Designing a minibinder against a DUF427 domain-containing protein

The starting design was a 71-residue minibinder whose three helices lay against a loop-rich surface of a DUF427 domain-containing protein from Myxococcia. All structures and outcomes described here were computed, and none was measured by experiment.

Target sequence: MAWEAFPEHRIEIDAQPIGLRVLHDGRILAETTRGLLLREGHYPPVVYIPREDVRMTRLARSDHSTHCPFKGDASYYDVRDDPEATRIAWSYETPFDQMSAIRNHLAFYTDRLTTEALRVESAGAGRGAESQRG

Starting binder sequence: SEEEKEKMKAEIRERVKNLSKQFLQDLYDHFKEKAPNHPEIMKKYGATKGIKAEYETIKISIEVLKEFLNR

The predicted pose of the binder on its target:
Amino acid sequence: MAWEAFPEHRIEIDAQPIGLRVLHDGRILAETTRGLLLREGHYPPVVYIPREDVRMTRLARSDHSTHCPFKGDASYYDVRDDPEATRIAWSYETPFDQMSAIRNHLAFYTDRLTTEALRVESAGAGRGAESQRG
Amino acid sequence: SEEEKEKMKAEIRERVKNLSKQFLQDLYDHFKEKAPNHPEIMKKYGATKGIKAEYETIKISIEVLKEFLNR
């Protein structure tokens, strides 16, 4: 629908997964080796983390929501019991079909959080030397 | 150029002319939210031809969507 009107608005997801840990006040909010790197036009890329890799018990669903004509309706999340950490993550829980890959994934606003890169391993891959470079 | 801008406007008008007012509003709001990021990207990473062209397209798109919303 929106892509019919604006076909030049490109949204792509990298084939290679992203390893990422997200922290708030030293506590893990999410930890994944299956993150999806989403690229939208020339904007900075965003990592979408599978919901099962997110510590959902540390988050509280906000009553805030938004609509993206390309992706669908976004839900927002706060850090539970922290009134200064509101709307720090979002999720497209029922995205449009074209964006089904990010269904049940969360993305985090990293400006008030700490992130750490994690090495993504496959069976029999990875030498330790690369994991020490940062 | 003004000629290139008018050509792009005509293309966009054709694509959006039959969209509902609500969908036009959703597109307008989306591009209005995204547009401020381009000056910051250009400041941070340099003003490449691709980023500049994208920014111009977004500004023109906002202008056309506003035309239809004000009808």

Hydrophobic side chains from all three helices gathered around the target's Phe6, and binder Arg15 formed a salt bridge with target Glu8. The second helix ran past the target's Pro69 and Phe70 toward its Tyr43, while the third met its Gly41 and His42. Each round mutated the best design so far.

In round one, the binder with leucine in place of Ile51, on the third helix, was predicted to grip the target about as tightly as before. Both isomers rested against target His42, so the site appeared to accept either shape. Binder Leu27 also picked up target Ala2, but the starting design was retained.

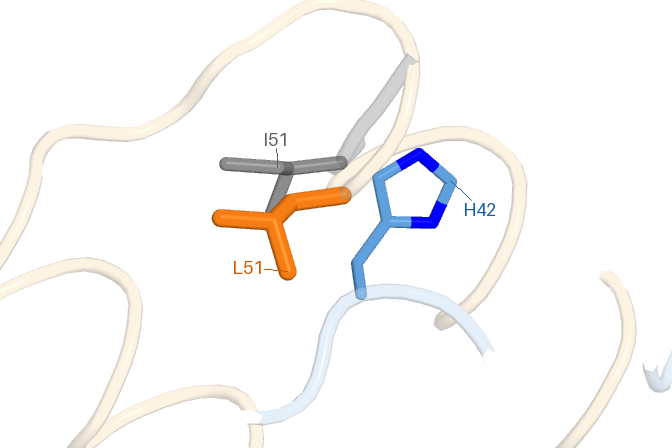
Leucine (orange) in place of binder Ile51 (gray), with target His42 (blue). Each close-up shows one of several predicted models, with close polar atoms joined by dashes; some don't hold up in repeat predictions, and the text doesn't count them.

Round two put glutamine in place of Ile51, and the predicted interaction suffered. The variant could not be placed reliably on the target, so its contacts were unknown. A polar amide may be a poorer neighbour than a hydrocarbon for the ring of target His42. Ile51 stayed.

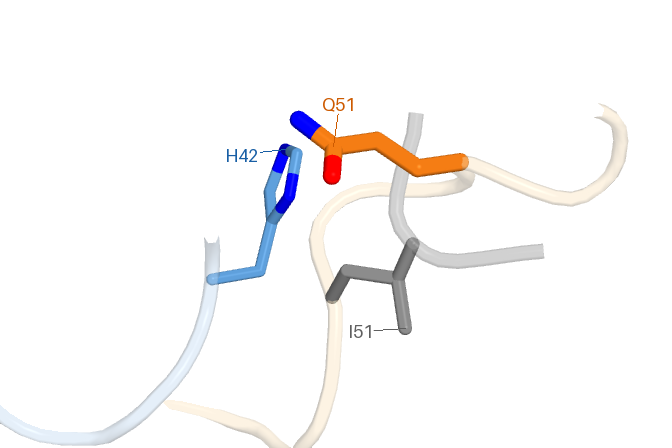
Glutamine in place of Ile51, overlaid on the earlier design's pose, with target His42.

In round three, according to the structural model, leucine in place of His38 greatly increased binding. Both side chains leaned from the second helix onto target Tyr43, so no new partner explained the gain. Leucine plausibly offered the aromatic ring a better nonpolar surface, without the cost of stripping water from histidine's nitrogens. Leu38 was carried forward.

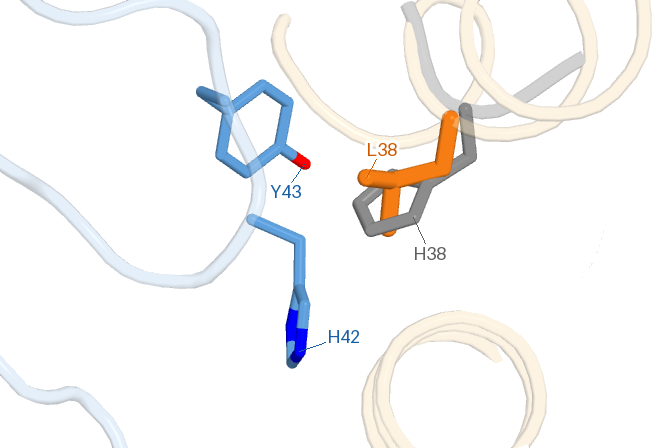
Leucine in place of His38, with target His42 and Tyr43.

Round four tried phenylalanine in place of Leu38, and the model indicated a weaker interface. Contact with target Tyr43 persisted, suggesting that a bigger, rigid ring fitted that spot less comfortably despite being hydrophobic. Leucine was kept.

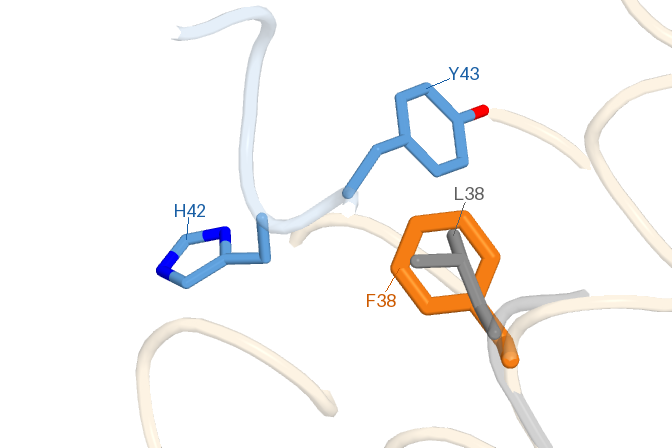
Phenylalanine in place of Leu38, with target His42 and Tyr43.

Round five combined phenylalanine in place of Asn37 with isoleucine in place of Ser61, and the result was a loss in predicted binding. Position 37 still met target Tyr43, and position 61 still met target Phe6. Elsewhere, the binder's Ile12, Arg15 and Leu27 lost touch with the target's Phe6, Pro7 and Phe70, respectively. Added bulk may have disturbed the packing, though neither mutation could be blamed individually. Both were dropped.

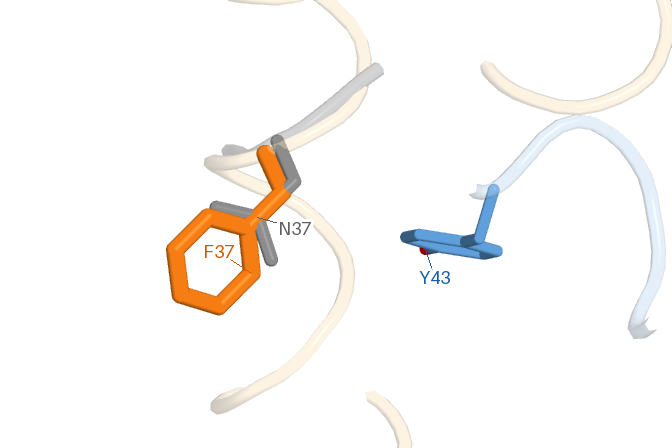
Phenylalanine in place of Asn37, with target Tyr43.

In round six, methionine in place of Leu38 seemed to hurt predicted binding. Methionine kept the contact with target Tyr43, but binder Asn37 lost its own, while binder Tyr45 reached target Pro44. The longer, more flexible chain perhaps packed less snugly, and leucine remained.

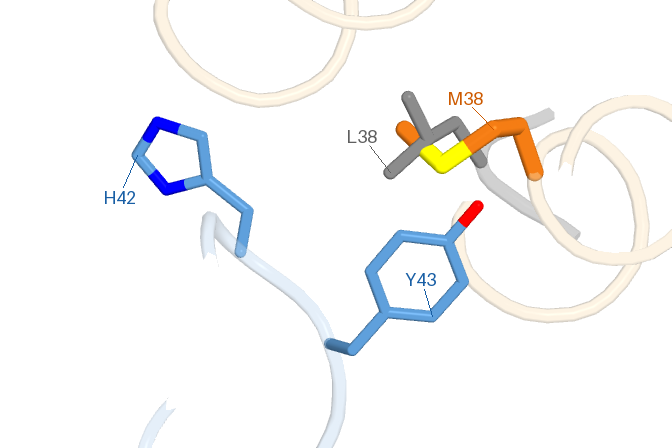
Methionine in place of Leu38, with target His42 and Tyr43.

In round seven, the binder with isoleucine in place of Glu54 was predicted to grip far less tightly. From the third helix, glutamate had touched target Gly41 and hydrogen-bonded to both the backbone and side chain of target His42. Isoleucine's side chain cannot form such bonds, which may be why no dependable pose emerged. Glu54 stayed.

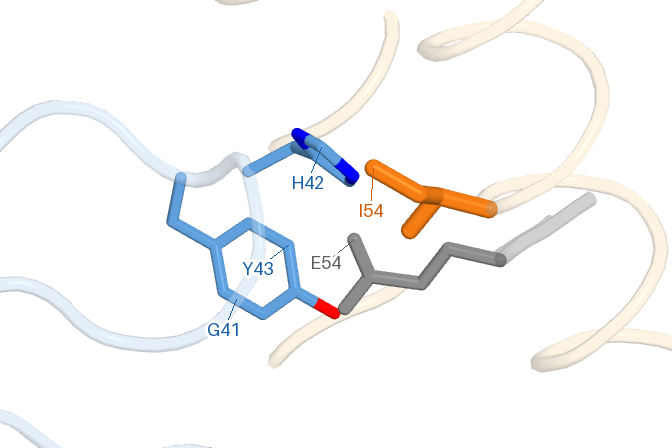
Isoleucine in place of Glu54, with target Gly41, His42 and Tyr43.

Round eight put phenylalanine in place of His30, on the second helix, and the modelled interaction benefited. The new ring kept the target's His9, Pro69 and Phe70 as partners and added its Cys68. Fuller coverage of this largely nonpolar patch apparently outweighed the loss of a salt bridge between binder Lys34 and target Glu40. Phe30 joined Leu38 in the best design so far.

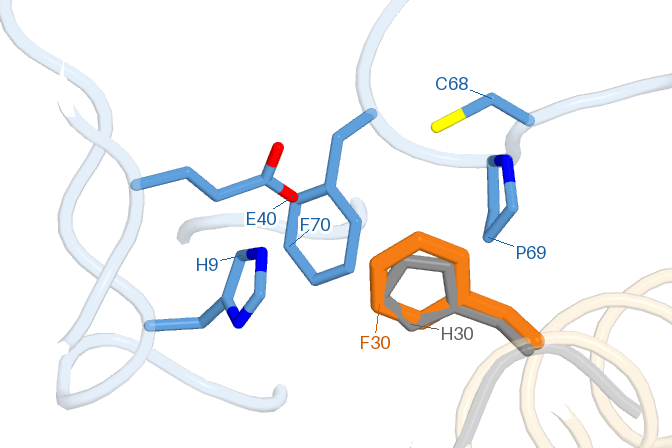
Phenylalanine in place of His30, with target His9, Glu40, Cys68, Pro69 and Phe70.

In round nine, aspartate in place of Glu54 sharply decreased binding, according to the model. The variant's placement was too uncertain to read contacts from. Aspartate keeps the charge but is one carbon shorter, so the hydrogen bonds to target His42 probably depended on glutamate's reach. The mutation was discarded.

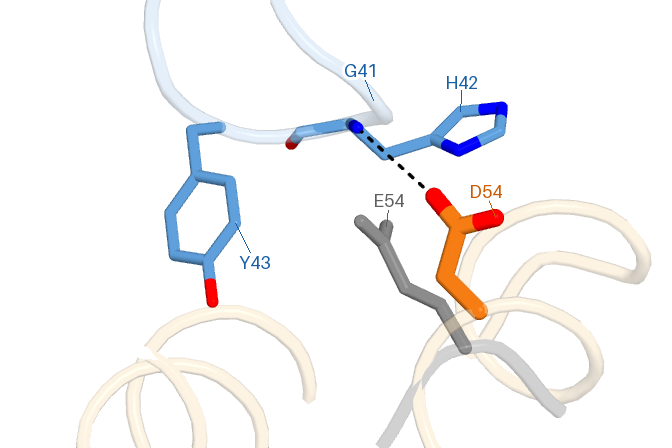
Aspartate in place of Glu54, with target Gly41, His42 and Tyr43.

Round ten put histidine back in place of Leu38, and the model indicated a much weaker interface. Histidine still lay against target Tyr43, and binder Glu54 even gained packing with target His42, so the contacts alone did not explain the drop. The reversal showed that the preference for leucine held alongside Phe30, and Leu38 stayed.

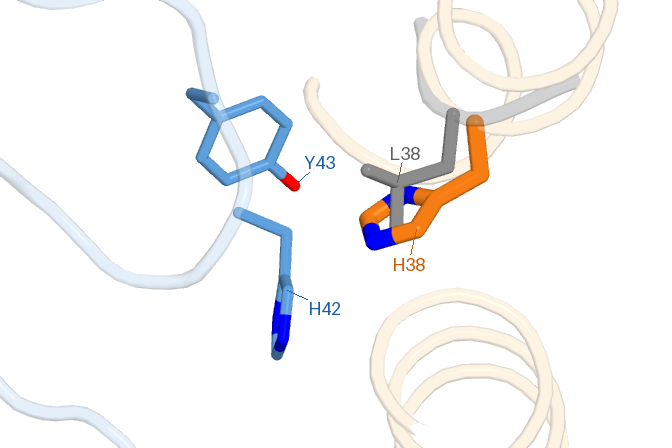
Histidine in place of Leu38, with target His42 and Tyr43.

Round eleven paired glutamine in place of Phe23 with glutamate in place of Gly50, and predicted binding came out roughly level with the best design so far. Phe23 had covered the target's Met1 and Ala2, whereas glutamine only grazed that methionine. Glutamate settled against target His42, which glycine had scarcely reached. A loss and a gain may have cancelled, or neither may have mattered much. The pair was not adopted.

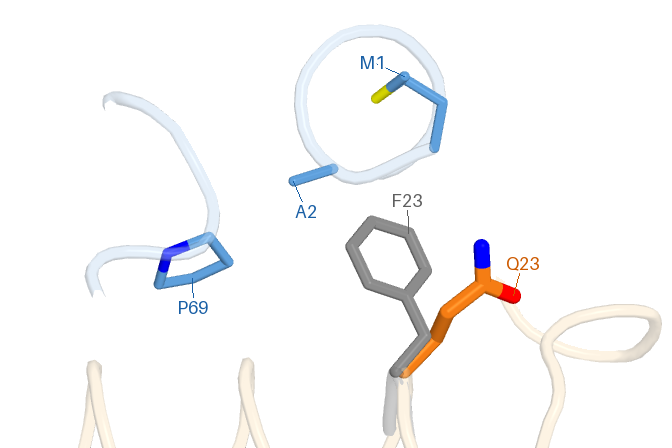
Glutamine in place of Phe23, with target Met1, Ala2 and Pro69.

In round twelve, the binder with tryptophan in place of Glu54 was predicted to hold the target far less tightly. The large ring spread over the target's Gly41, His42 and Tyr43, but the hydrogen bonds to that histidine vanished, and binder Asn37 lost target Tyr43. Broader packing seemed a poor substitute for well-placed polar bonds. Glutamate was retained.

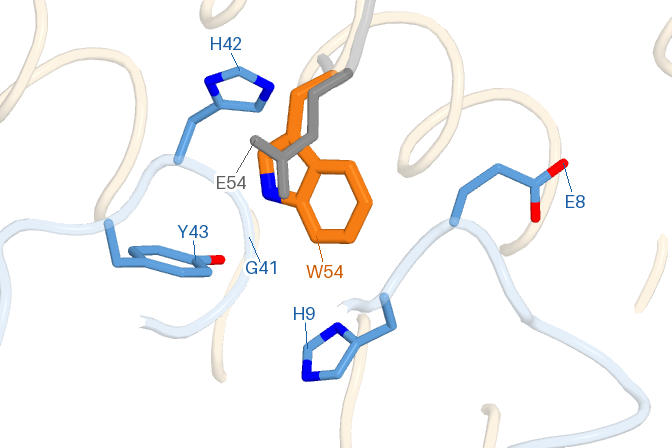
Tryptophan in place of Glu54, with target Glu8, His9, Gly41, His42 and Tyr43.

Round thirteen put lysine in place of Arg15, on the first helix, and the predicted interaction suffered badly. Arginine had lain along the target's Ala5 and Pro7, hydrogen-bonded to that alanine's backbone and paired with target Glu8. Lysine kept only the packing on the alanine, and binder Leu65 lost target Phe6. Positive charge alone appeared insufficient, perhaps because arginine's broad guanidinium group can engage several partners at once. Arg15 stayed.

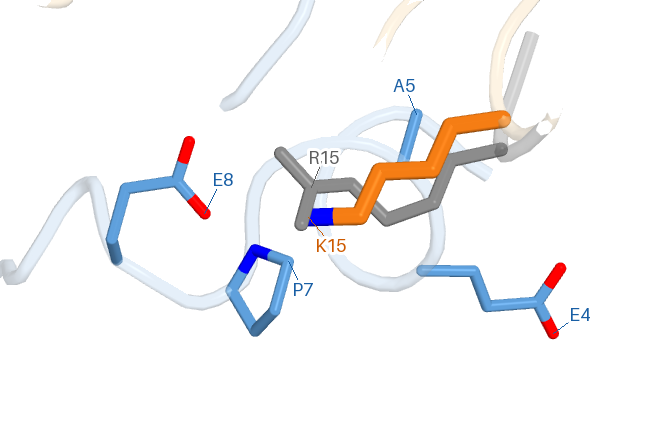
Lysine in place of Arg15, with target Glu4, Ala5, Pro7 and Glu8.

In round fourteen, histidine in place of Gly50 decreased binding in the structural model. It rested against target His42, which glycine had only brushed, so the contacts gave no clear reason for the loss. An added contact can cost more in strain or lost hydration than it returns. Glycine was kept.

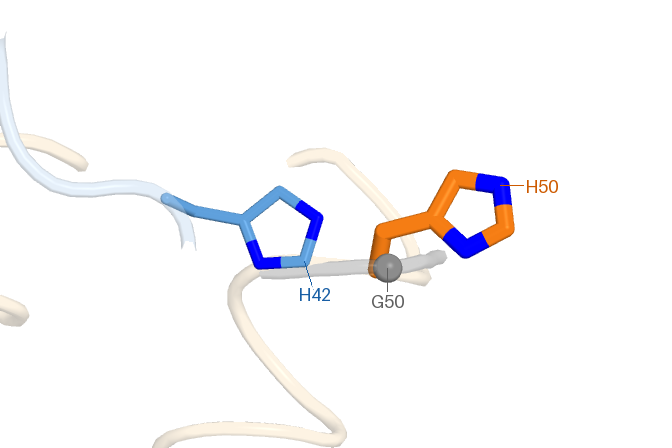
Histidine in place of Gly50, with target His42.

Round fifteen introduced phenylalanine in place of Leu27 and glutamate in place of Asn37, both on the second helix, and the model indicated a stronger interface. Phe27 retained leucine's contacts with the target's Phe6, Pro69 and Phe70 and extended to its Ala2 and Ala5, while binder Phe23 gave up target Ala2. Glu37 met target Tyr43 as asparagine had. The ring's wider nonpolar reach was a plausible cause, but neither mutation was tested alone. Both were carried forward.

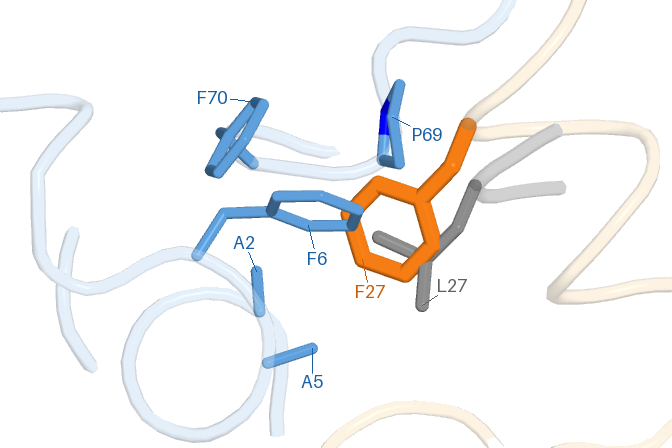
Phenylalanine in place of Leu27, with target Ala2, Ala5, Phe6, Pro69 and Phe70.

Round sixteen examined tyrosine in place of Phe30 with asparagine in place of Phe31, and the result was a large loss in predicted binding. Tyr30 hydrogen-bonded to target Glu40 but left the target's His9 and Phe70. Asn31 found no stable partner, where phenylalanine had touched the target's Phe6 and Phe70. The binder also shifted, with its Arg15 packing against target Phe6 instead of target Ala5 and Pro7. Disruption of the aromatic cluster probably mattered, although the two mutations' effects could not be separated. Neither was kept.

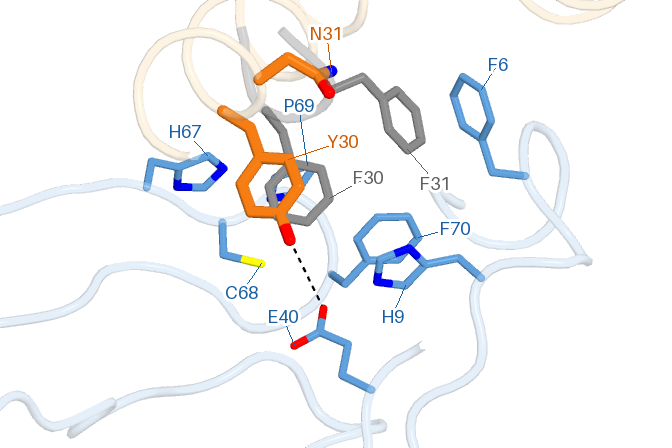
Tyrosine in place of Phe30 and asparagine in place of Phe31, with target residues including Phe6, His9, Glu40 and Phe70.

In round seventeen, valine in place of Arg15 together with leucine in place of Ile51 seemed to hurt predicted binding severely. No trustworthy pose was obtained. Since Leu51 had been tolerated in the starting design, suspicion fell on valine, which cannot reproduce arginine's polar bonds to the target's Ala5 and Glu8. The pair was set aside.

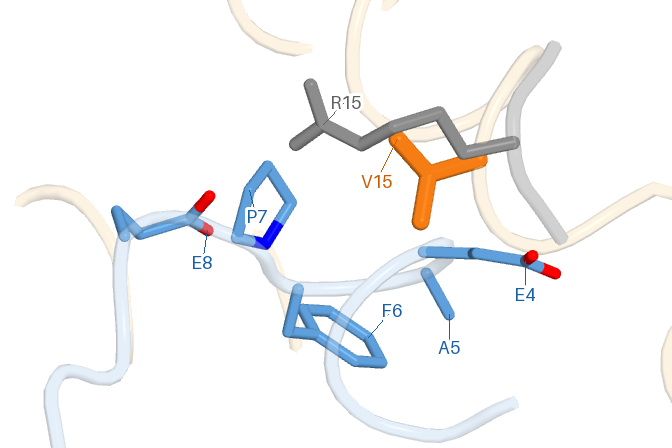
Valine in place of Arg15, overlaid on the earlier design's pose, with target Glu4 through Glu8.

In round eighteen, the binder with serine in place of Asp26 and methionine in place of Glu54 was predicted to grip less tightly. Aspartate had rested on target His67, while serine merely skimmed it and target Pro69. Methionine lay across the target's Gly41, His42 and Tyr43 without glutamate's hydrogen bonds. Binder Tyr45 gained target Pro44, but the binder's Phe27 and Glu37 lost the target's Ala5 and Tyr43, respectively. The decline was consistent with a need for glutamate at position 54, though serine's share was unknown. Both mutations were dropped.

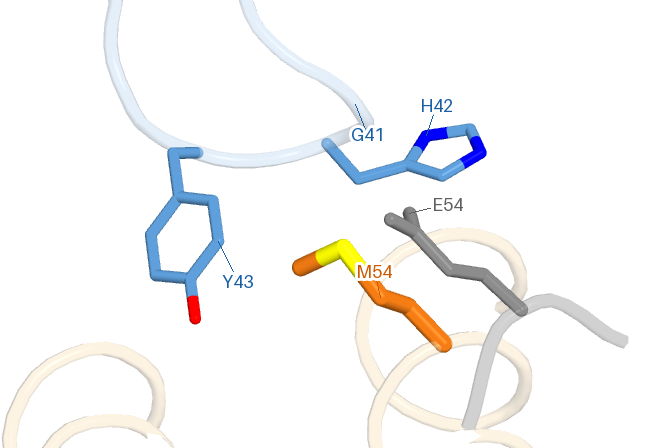
Methionine in place of Glu54, with target Gly41, His42 and Tyr43.

Round nineteen put leucine in place of Thr57, on the third helix, and the computed interaction suffered greatly. Threonine had touched target Glu8, the salt-bridge partner of binder Arg15. A larger, nonpolar side chain might have crowded that charged pair, but without a reliable pose this remained a guess. Thr57 stayed.

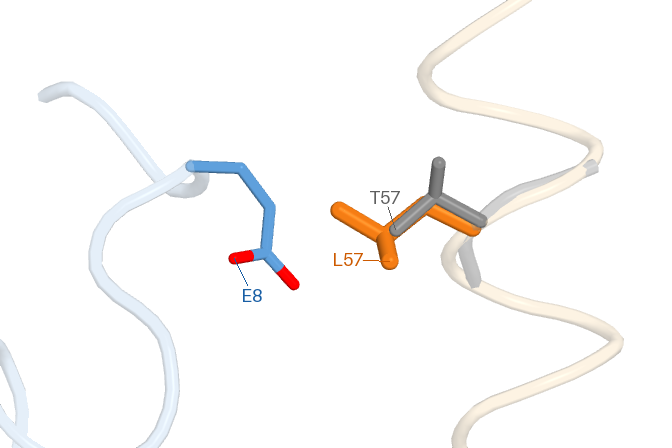
Leucine in place of Thr57, overlaid on the earlier design's pose, with target Glu8.

The best design overall came from round fifteen and differed from the start by carrying Phe27, Phe30, Glu37 and Leu38. Its interface was modelled with confidence, and it was predicted to bind far better than the starting design.

Final binder sequence: SEEEKEKMKAEIRERVKNLSKQFLQDFYDFFKEKAPELPEIMKKYGATKGIKAEYETIKISIEVLKEFLNR

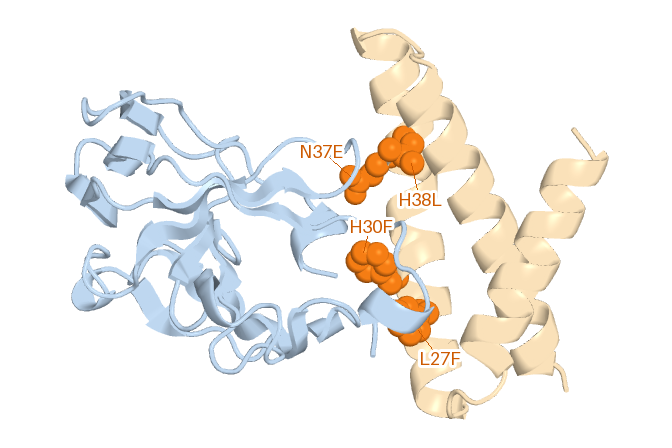
The final complex, with the target in pale blue, the binder in pale orange and the side chains that differ from the start as orange spheres.

Against this target, the predictions favored a hydrophobic centre, with phenylalanines at binder positions 27, 30 and 31 covering the patch around the target's Phe6, Pro69 and Phe70, although only Phe30 was tested in isolation. Beside target Tyr43, they preferred leucine at position 38 to phenylalanine, methionine and especially histidine. Glu37 was compatible with that site, but its own contribution was unresolved. Beside target His42, position 51 suited isoleucine or leucine better than glutamine.

The predictions also favored precise polar anchors: binder Arg15 for the target's Glu8 and Ala5 backbone, and binder Glu54 for target His42. They argued against replacing either, even with a residue of the same charge, and against making positions 30 and 31 more polar together, placing histidine at 50 or placing leucine at 57. Added hydrophobic surface appeared to pay only where it fitted the target and left those anchors in place.